# Side-chain changes in a nanobody modelled against a Pseudomonas virulence factor

The target was the quorum-sensing-regulated virulence factor of Pseudomonas weihenstephanensis, possibly a single domain of it: MLRTIIPTVALMLALPLGAQAASLAEFNLEKNLKKTAEKSSQGTPRLMSSGLTDNGFSAEGRVLTNHLVAPQALALDILKNKEAAASVLGRGVCSNKEFRTLLANGAIVRLDIKDDQNNITILSQEIVADNCRPKK

The starting binder was a nanobody (VHH) of 116 residues: EVQLVESGGGLVQAGGSLRLSCAASGSIENVFGMGWYRQAPGKQRVVVASILIIGGKNYSNSVKGRFTISRDNAKNTVYLQMNSLKPEDTAVYYCWLEVNLFEDYWGQGTQVTVSS

Backbone model:
Amino acid sequence: MLRTIIPTVALMLALPLGAQAASLAEFNLEKNLKKTAEKSSQGTPRLMSSGLTDNGFSAEGRVLTNHLVAPQALALDILKNKEAAASVLGRGVCSNKEFRTLLANGAIVRLDIKDDQNNITILSQEIVADNCRPKK
Amino acid sequence: EVQLVESGGGLVQAGGSLRLSCAASGSIENVFGMGWYRQAPGKQRVVVASILIIGGKNYSNSVKGRFTISRDNAKNTVYLQMNSLKPEDTAVYYCWLEVNLFEDYWGQGTQVTVSS
């Protein structure tokens, strides 16, 4: 028979896996990231000396996101030099002691930079612990 | 630990020139930018000039054409050449250094006084 109707009941059996509790380590990491995001967002928006605005942090799962805003001149420079910008920012994350600790515990650190005129993402970069390993 | 040492401030006549220097020492890695802010008496600290590793040089409108920022990467030093100085340029000038994304360092400030 060319067509077999797959019972909806079989799909229902797959759904209970989504309610499966995360491991204790994953649960603790996710809870720590939400707490870190709240703490690190205090005092934001914060204008950095470089001209970037730090709009705070959010956490979802094991991803910690820093929301940054660039003024137009800096946004254009980033767009012209995306690879160099990503490299500098990635090394900055890897050299920050707090981020290194989070990465070592399995976190993903994401930098999300938007321009201030159109609120358009101009750079989105994820860093994991493996990205911070020394290279030869 | 990073330390910033500023020099080159002082008293100068209007129309004159000064060159500020700021040498950074210590463990300096992943420089994002260096620059200068100034604070006039009774005013808020405002940007003067910046130089970013991923971008060019930026100047406030009040100093464009008169001030030039430059950097010596080998010495981890930033300079501010100030020409055609005006009494309105009288302020304490602070250098800054941003490394490792969120690590900002500030100098103690150097006084610039422009007499009419």

The site on the target comprised a helical surface running from A73 to F99, strand residues including M48, L52, N66 and L111, and the loop serines S49 and S50. In the starting complex, the binder's CDR1 lay against target S50, L52 and the stretch from V88 to S95, while CDR2 reached from S50 and L74 to V88. CDR3 formed hydrogen bonds with the two serines and extended to the neighbouring strand and helix residues. Residues are numbered sequentially along each chain, without an antibody numbering scheme.

All structures and outcomes were computed rather than measured, and amount to in silico forecasts of binding from a model's assessment of the interface. Each mutant was made from, and compared with, the best design at that point, called the parent.

(1) I54L was predicted to be deleterious. In CDR2, the isoleucine had rested against target I78, A85 and V88, with a backbone hydrogen bond to N81. Leucine kept I78 and A85 and reached D77 and A84, but lost V88 and the bond, and binder N30 lost its bond to target S95. Since the two side chains are isomers, the position of the branch probably mattered more than hydrophobicity. The starting design remained the parent.

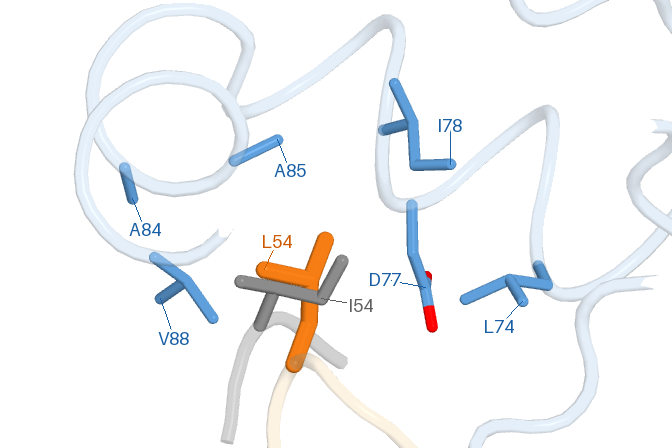
I54L beside target I78, A85 and V88, with the old side chain in gray, the new one in orange and the target's residues in blue. The close-ups each come from a single predicted structure, whose polar contacts are dashed; the description keeps to bonds found in a majority of the models.

(2) F102S underperformed by a wide margin in silico and was discarded. The CDR3 phenylalanine had lain against target M48, N66 and F99, and without it the binder could not be placed with confidence. A small hydroxyl side chain presumably left this largely nonpolar patch uncovered.

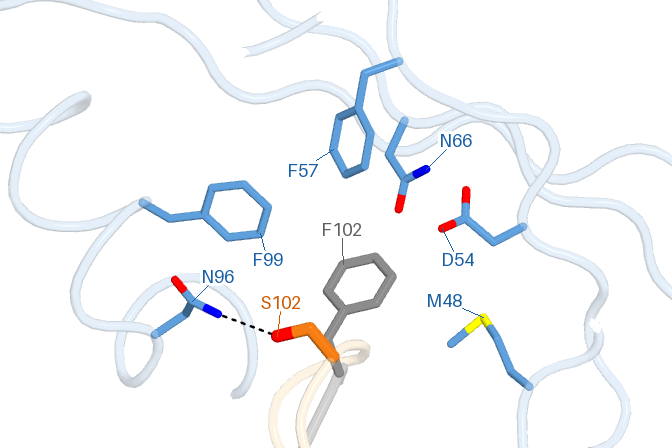
F102S with target M48, N66 and F99.

(3) V31R was far inferior by the score, and the parent stood. This CDR1 valine had only grazed target V88, yet the mutant gave no reliable complex. So slight a contact does not explain the loss, although a long, positively charged side chain may have disturbed the loop.

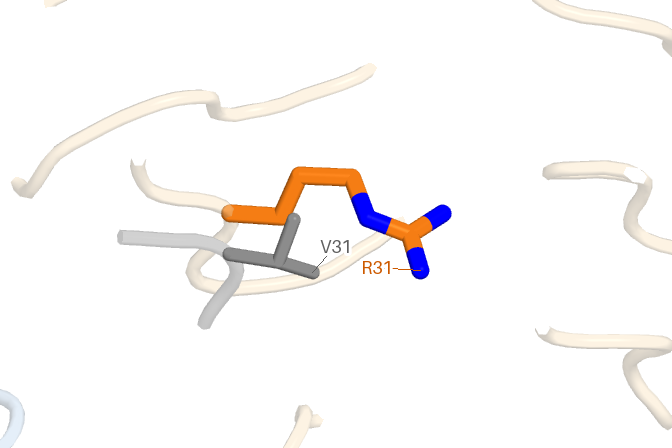
V31R, with no target residue near enough to be drawn.

(4) G33A+K57T was predicted to be neutral and was not carried forward. Neither original residue had a steady contact with the target. The CDR1 alanine now met target S50, and the CDR2 threonine brushed L74 and D77. Binder Y37 and S50 also gained contacts with the target's serine loop, but binder N30 lost its hold on target R91, and binder I54 its bond to N81. Gains and losses may have cancelled.

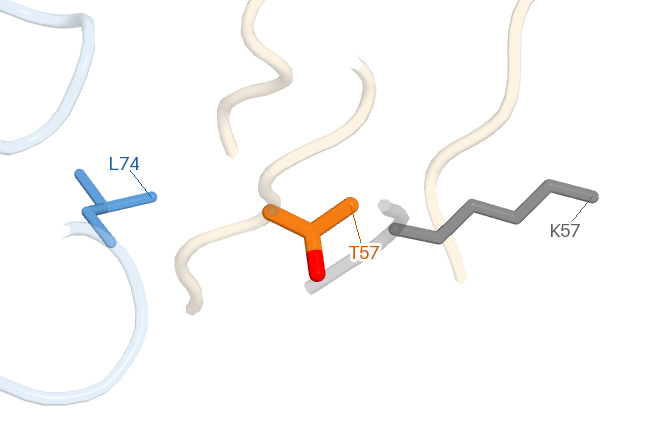
K57T near target L74.

(5) N30T was predicted to be strongly deleterious and was dropped. The CDR1 asparagine had lain along target R91 and formed hydrogen bonds with both R91 and S95. The mutant had no dependable binding mode. Threonine is also polar, but it is shorter and branched, and probably could not span the helix residues as the amide did.

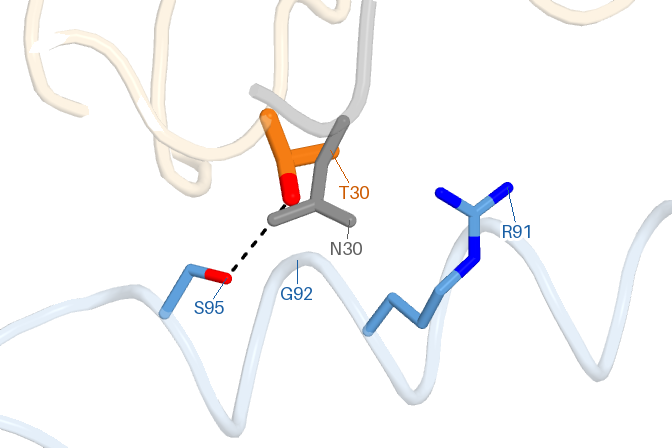
N30T with target R91, G92 and S95.

(6) F102Y was inferior by the score, so phenylalanine was retained. The tyrosine ring preserved contact with target M48 and F99, reached F57 and formed a hydrogen bond with N66, while binder I54 lost its backbone bond to target N81. The penalty was smaller than with serine, suggesting that the ring was valuable. The added bond may not have repaid the cost of burying a hydroxyl.

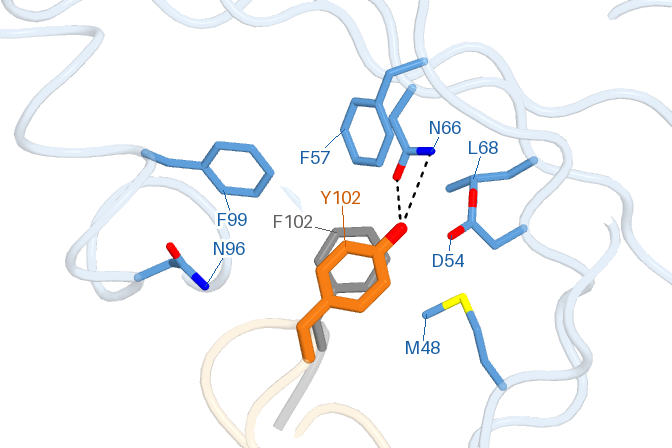
F102Y among target M48, F57, N66 and F99.

(7) W96Y underperformed severely in silico, leaving the parent unchanged. At the base of CDR3, the tryptophan had covered target S49 and S50. With tyrosine, the position of the binder became uncertain. Aromatic character alone was apparently insufficient, and the broader indole may have been needed to support the serine loop.

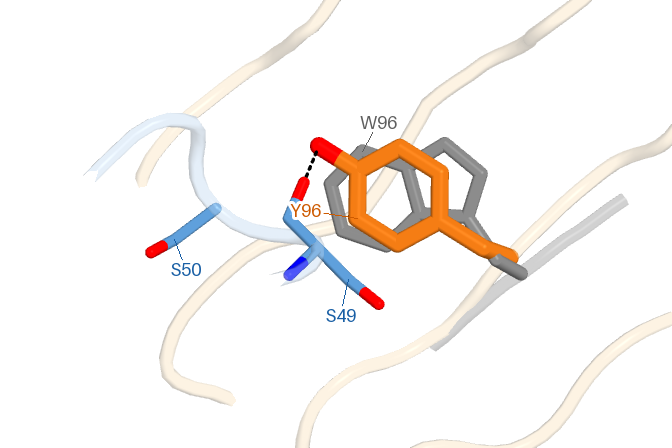
W96Y beside target S49 and S50.

(8) D104N was far inferior by the score and was rejected. The CDR3 aspartate had formed a hydrogen bond with target S49, and the mutant yielded no trustworthy complex. Asparagine is almost the same size but uncharged, so the stronger hydrogen-bond acceptance of a carboxylate may have been important, though the contacts alone do not establish this.

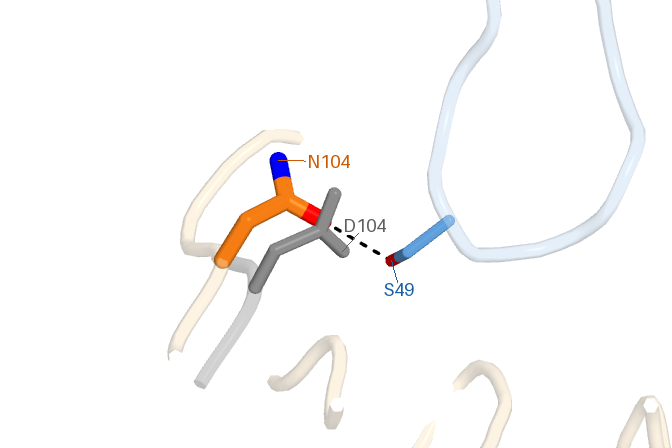
D104N next to target S49.

(9) For L52G+G55S, the prediction was strongly deleterious, and neither change was kept. In CDR2, the leucine had contacted target S50 and L74, whereas the glycine had only skimmed D77. No well-defined complex emerged. Removing the leucine could have opened a cavity, and replacing the glycine could have strained the loop, but the two effects could not be separated.

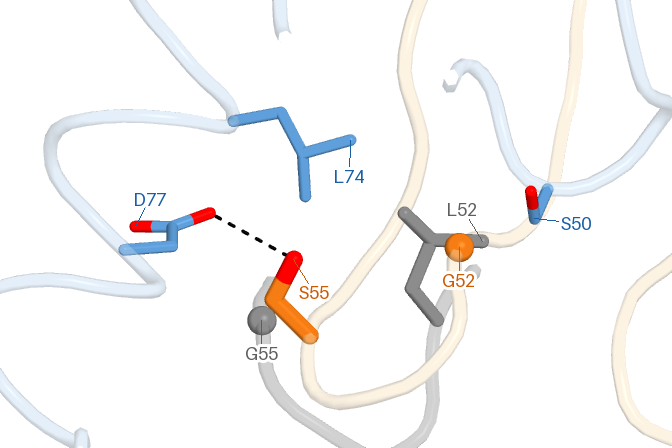
L52G+G55S with target S50, L74 and D77.

(10) G56S+F102N fell far below the parent in silico and was set aside. The CDR2 glycine had made only marginal contact with target D77, while the phenylalanine had occupied the patch formed by M48, N66 and F99. The mutant could not be docked reliably. In view of F102S, loss of the ring was a plausible cause, but the effect of G56S remained unknown.

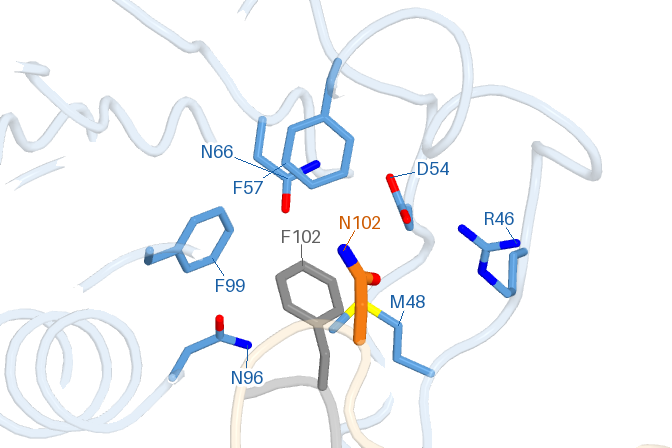
F102N with target M48, N66 and F99.

(11) I53Y+N100Q was predicted to be highly deleterious and was not retained. Binder I53 in CDR2 had rested on target V88, and binder N100 in CDR3 on S95. Both replacements were larger, and the model found no convincing arrangement for the complex. Crowding against the helical surface was possible at either position.

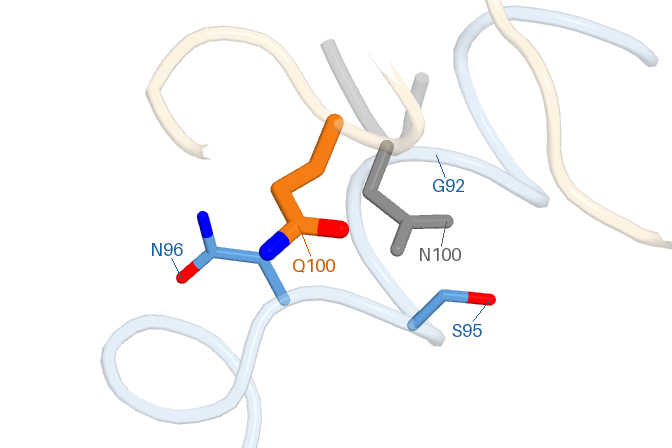
N100Q near target G92, S95 and N96.

(12) L52F outperformed the parent in silico and replaced it. Like the leucine, the phenylalanine contacted target S50 and L74, but it also reached I78, and its backbone formed a hydrogen bond with that of S50. Nearby, binder F32 gained target M48 and binder G33 bonded to S49. Some interactions were lost, including the bonds from binder I54 to target N81 and from binder E98 to the backbone of target S50. The larger ring probably filled the nonpolar space beside the helix more completely.

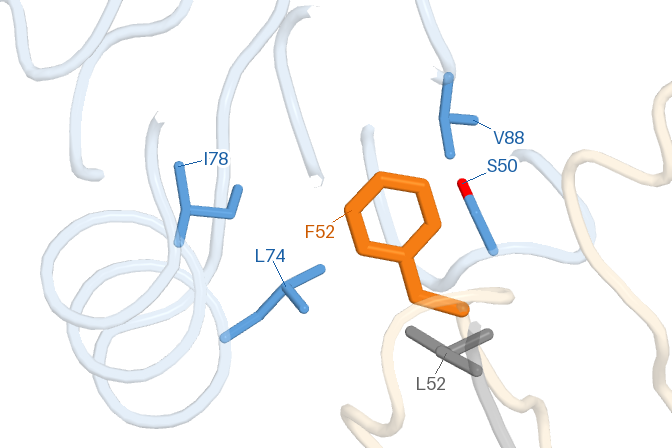
L52F among target S50, L74, I78 and V88.

(13) N58R was level with its L52F parent by the score and was not adopted. The CDR2 asparagine had contacted target P71. Arginine kept this contact, extended to L47 and G51, and formed a hydrogen bond with the G51 backbone. These additions brought no predicted advantage, perhaps because fixing a long, flexible side chain in place offset them.

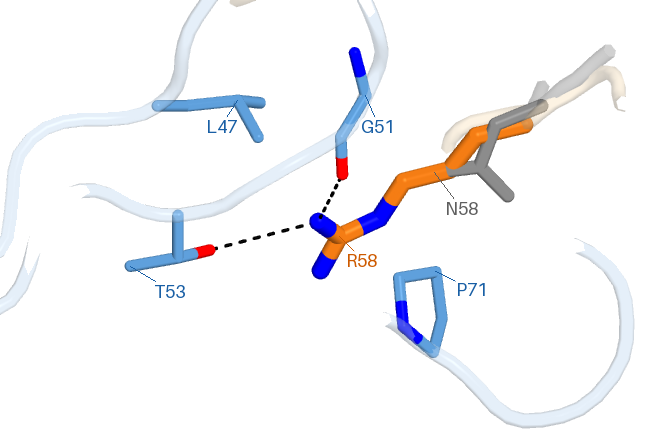
N58R with target L47, G51 and P71.

(14) G56D was predicted to be beneficial, and L52F+G56D became the parent. The CDR2 glycine had lain at the fringe of target L74 and D77. Aspartate lay against D77 and K80, forming a salt bridge with K80 and a backbone hydrogen bond to D77. These interactions apparently outweighed the closeness of its negative charge to that of D77. The binder also shifted: its F32 exchanged target M48 and V88 for L74, its F52 reached A73, and its Y37 bonded to the backbone of S49. The gain may therefore have reflected the new seating as well as the charge pair.

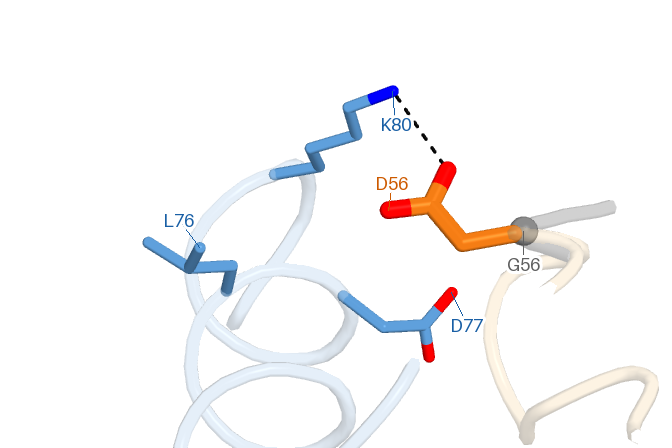
G56D with target L76, D77 and K80, the old binder being superimposed on the new pose.

(15) F32Y+D104E was far inferior by the score and was discarded. The CDR1 phenylalanine had contacted target S50, L52, L74 and L89. Tyrosine retained only L89, forming a hydrogen bond with its backbone. In CDR3, glutamate kept the aspartate's bond to the side chain of target S49, but lost the backbone bond and the contact with M48. Binder N100 and L101 gained hydrogen bonds, whereas binder N30 lost its bond to target S95, and binder G55 and D56 lost theirs to D77. A hydroxyl in a leucine-rich site may have unseated the binder, although neither change was tested alone.

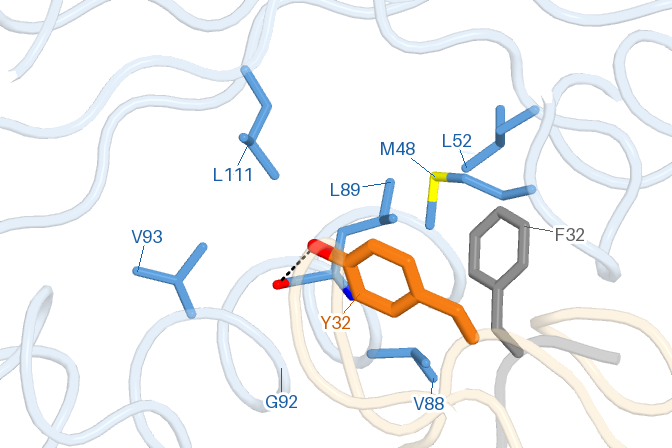
F32Y with target L52, V88, L89 and G92.

(16) N58R, now made on L52F+G56D, underperformed markedly in silico and was rejected. In the shifted complex, the asparagine contacted target A73, and arginine added nothing to this. Binder G55 lost its backbone bond to target D77, and binder D56 lost its close contact with K80. A change that had been neutral on the earlier parent thus seemed to depend on the binder's orientation, and here it may have displaced CDR2 from the helix.

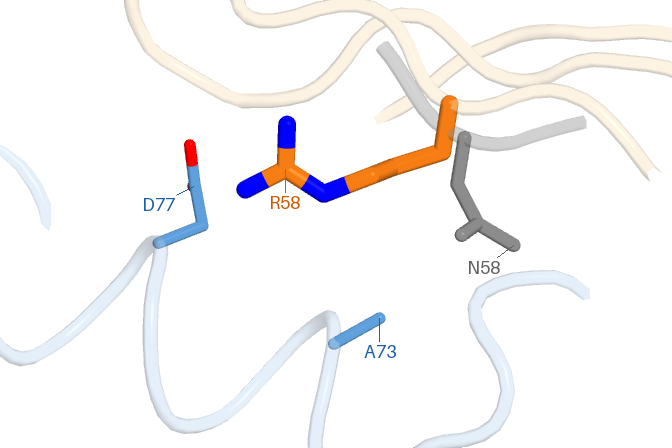
N58R near target A73 and D77.

(17) I54S+D104A was predicted to be severely deleterious, and the parent was kept. Binder I54 had lain against target D77, N81, A84 and A85, with a backbone bond to D77. Binder D104 had contacted M48 and bonded to both the side chain and backbone of S49. The mutant had no credible bound arrangement. It lacked both a nonpolar side chain in CDR2 and a carboxylate in CDR3, and either loss might have sufficed.

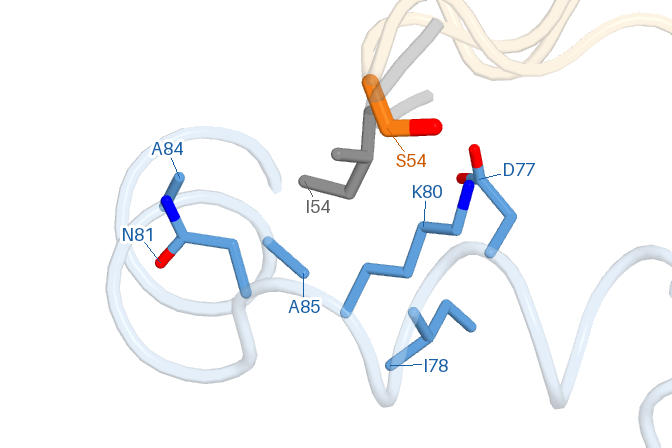
I54S with target D77, N81, A84 and A85, the mutant being superimposed on the parent's pose.

(18) I54M+D104E was superior by the score, and both changes were carried forward. Methionine gave up target N81 but preserved the contacts with D77, A84 and A85, and its backbone now bonded to K80 as well as D77. Glutamate reproduced the aspartate's interactions with target M48 and S49. Binder Y37 gained close contact with S49, while binder E98 lost a bond to its backbone. The unbranched methionine may have adapted better to the helical surface, but the credit could not be assigned to either change. Since D104E was acceptable here, F32Y became the likelier cause of the decline in mutant 15.

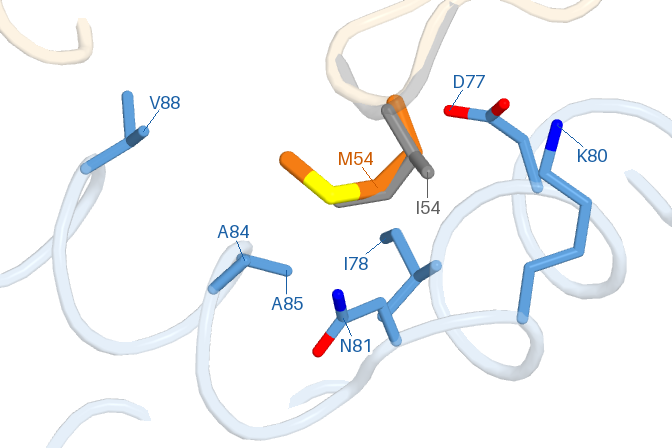
I54M with target D77, K80, A84 and A85.

The best design overall was L52F+I54M+G56D+D104E. It was far superior to the starting nanobody in silico, and its interface was predicted with confidence.

Its sequence was: EVQLVESGGGLVQAGGSLRLSCAASGSIENVFGMGWYRQAPGKQRVVVASIFIMGDKNYSNSVKGRFTISRDNAKNTVYLQMNSLKPEDTAVYYCWLEVNLFEEYWGQGTQVTVSS

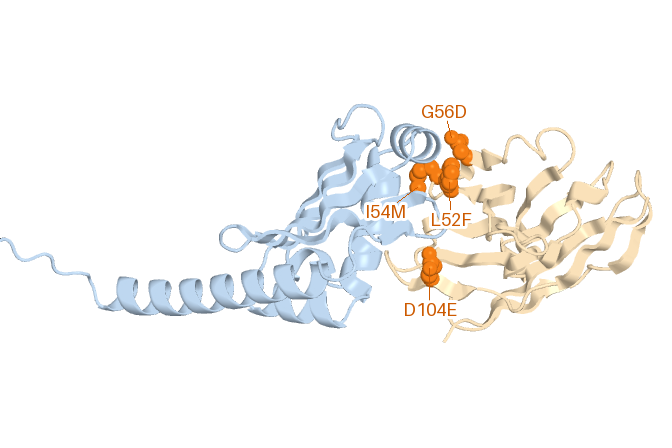
The final complex, with the target in pale blue, the binder in pale orange and the side chains that differ from the start as orange spheres.

Taken together, the predictions favored a CDR2 fitted closely to the target's helical surface. This meant phenylalanine at binder position 52, against target A73, L74 and D77, and aspartate at 56, paired with K80, with the backbone of binder residues 53 to 56 bonded to D77. Position 54 suited a nonpolar side chain over target A84 and A85: isoleucine was preferred to leucine, and methionine did well in combination with D104E. In CDR1, the predictions favored an asparagine at 30, bonded to target R91 and S95, and probably an unmodified phenyl ring at 32 among the target's leucines. In CDR3, they favored tryptophan at 96 and a carboxylate at 104 beside the serine loop, where binder E98 also formed hydrogen bonds, and phenylalanine at 102 against target M48 and N66.

The predictions disfavored small polar residues at binder position 102, a smaller ring at 96, threonine at 30, a neutral amide at 104, and arginine at 31 or, once the binder had shifted, at 58. Adding a hydroxyl to an interface phenylalanine gave a new hydrogen bond in both mutants where it was tried, yet both were inferior, suggesting that these nonpolar patches were best matched by nonpolar side chains.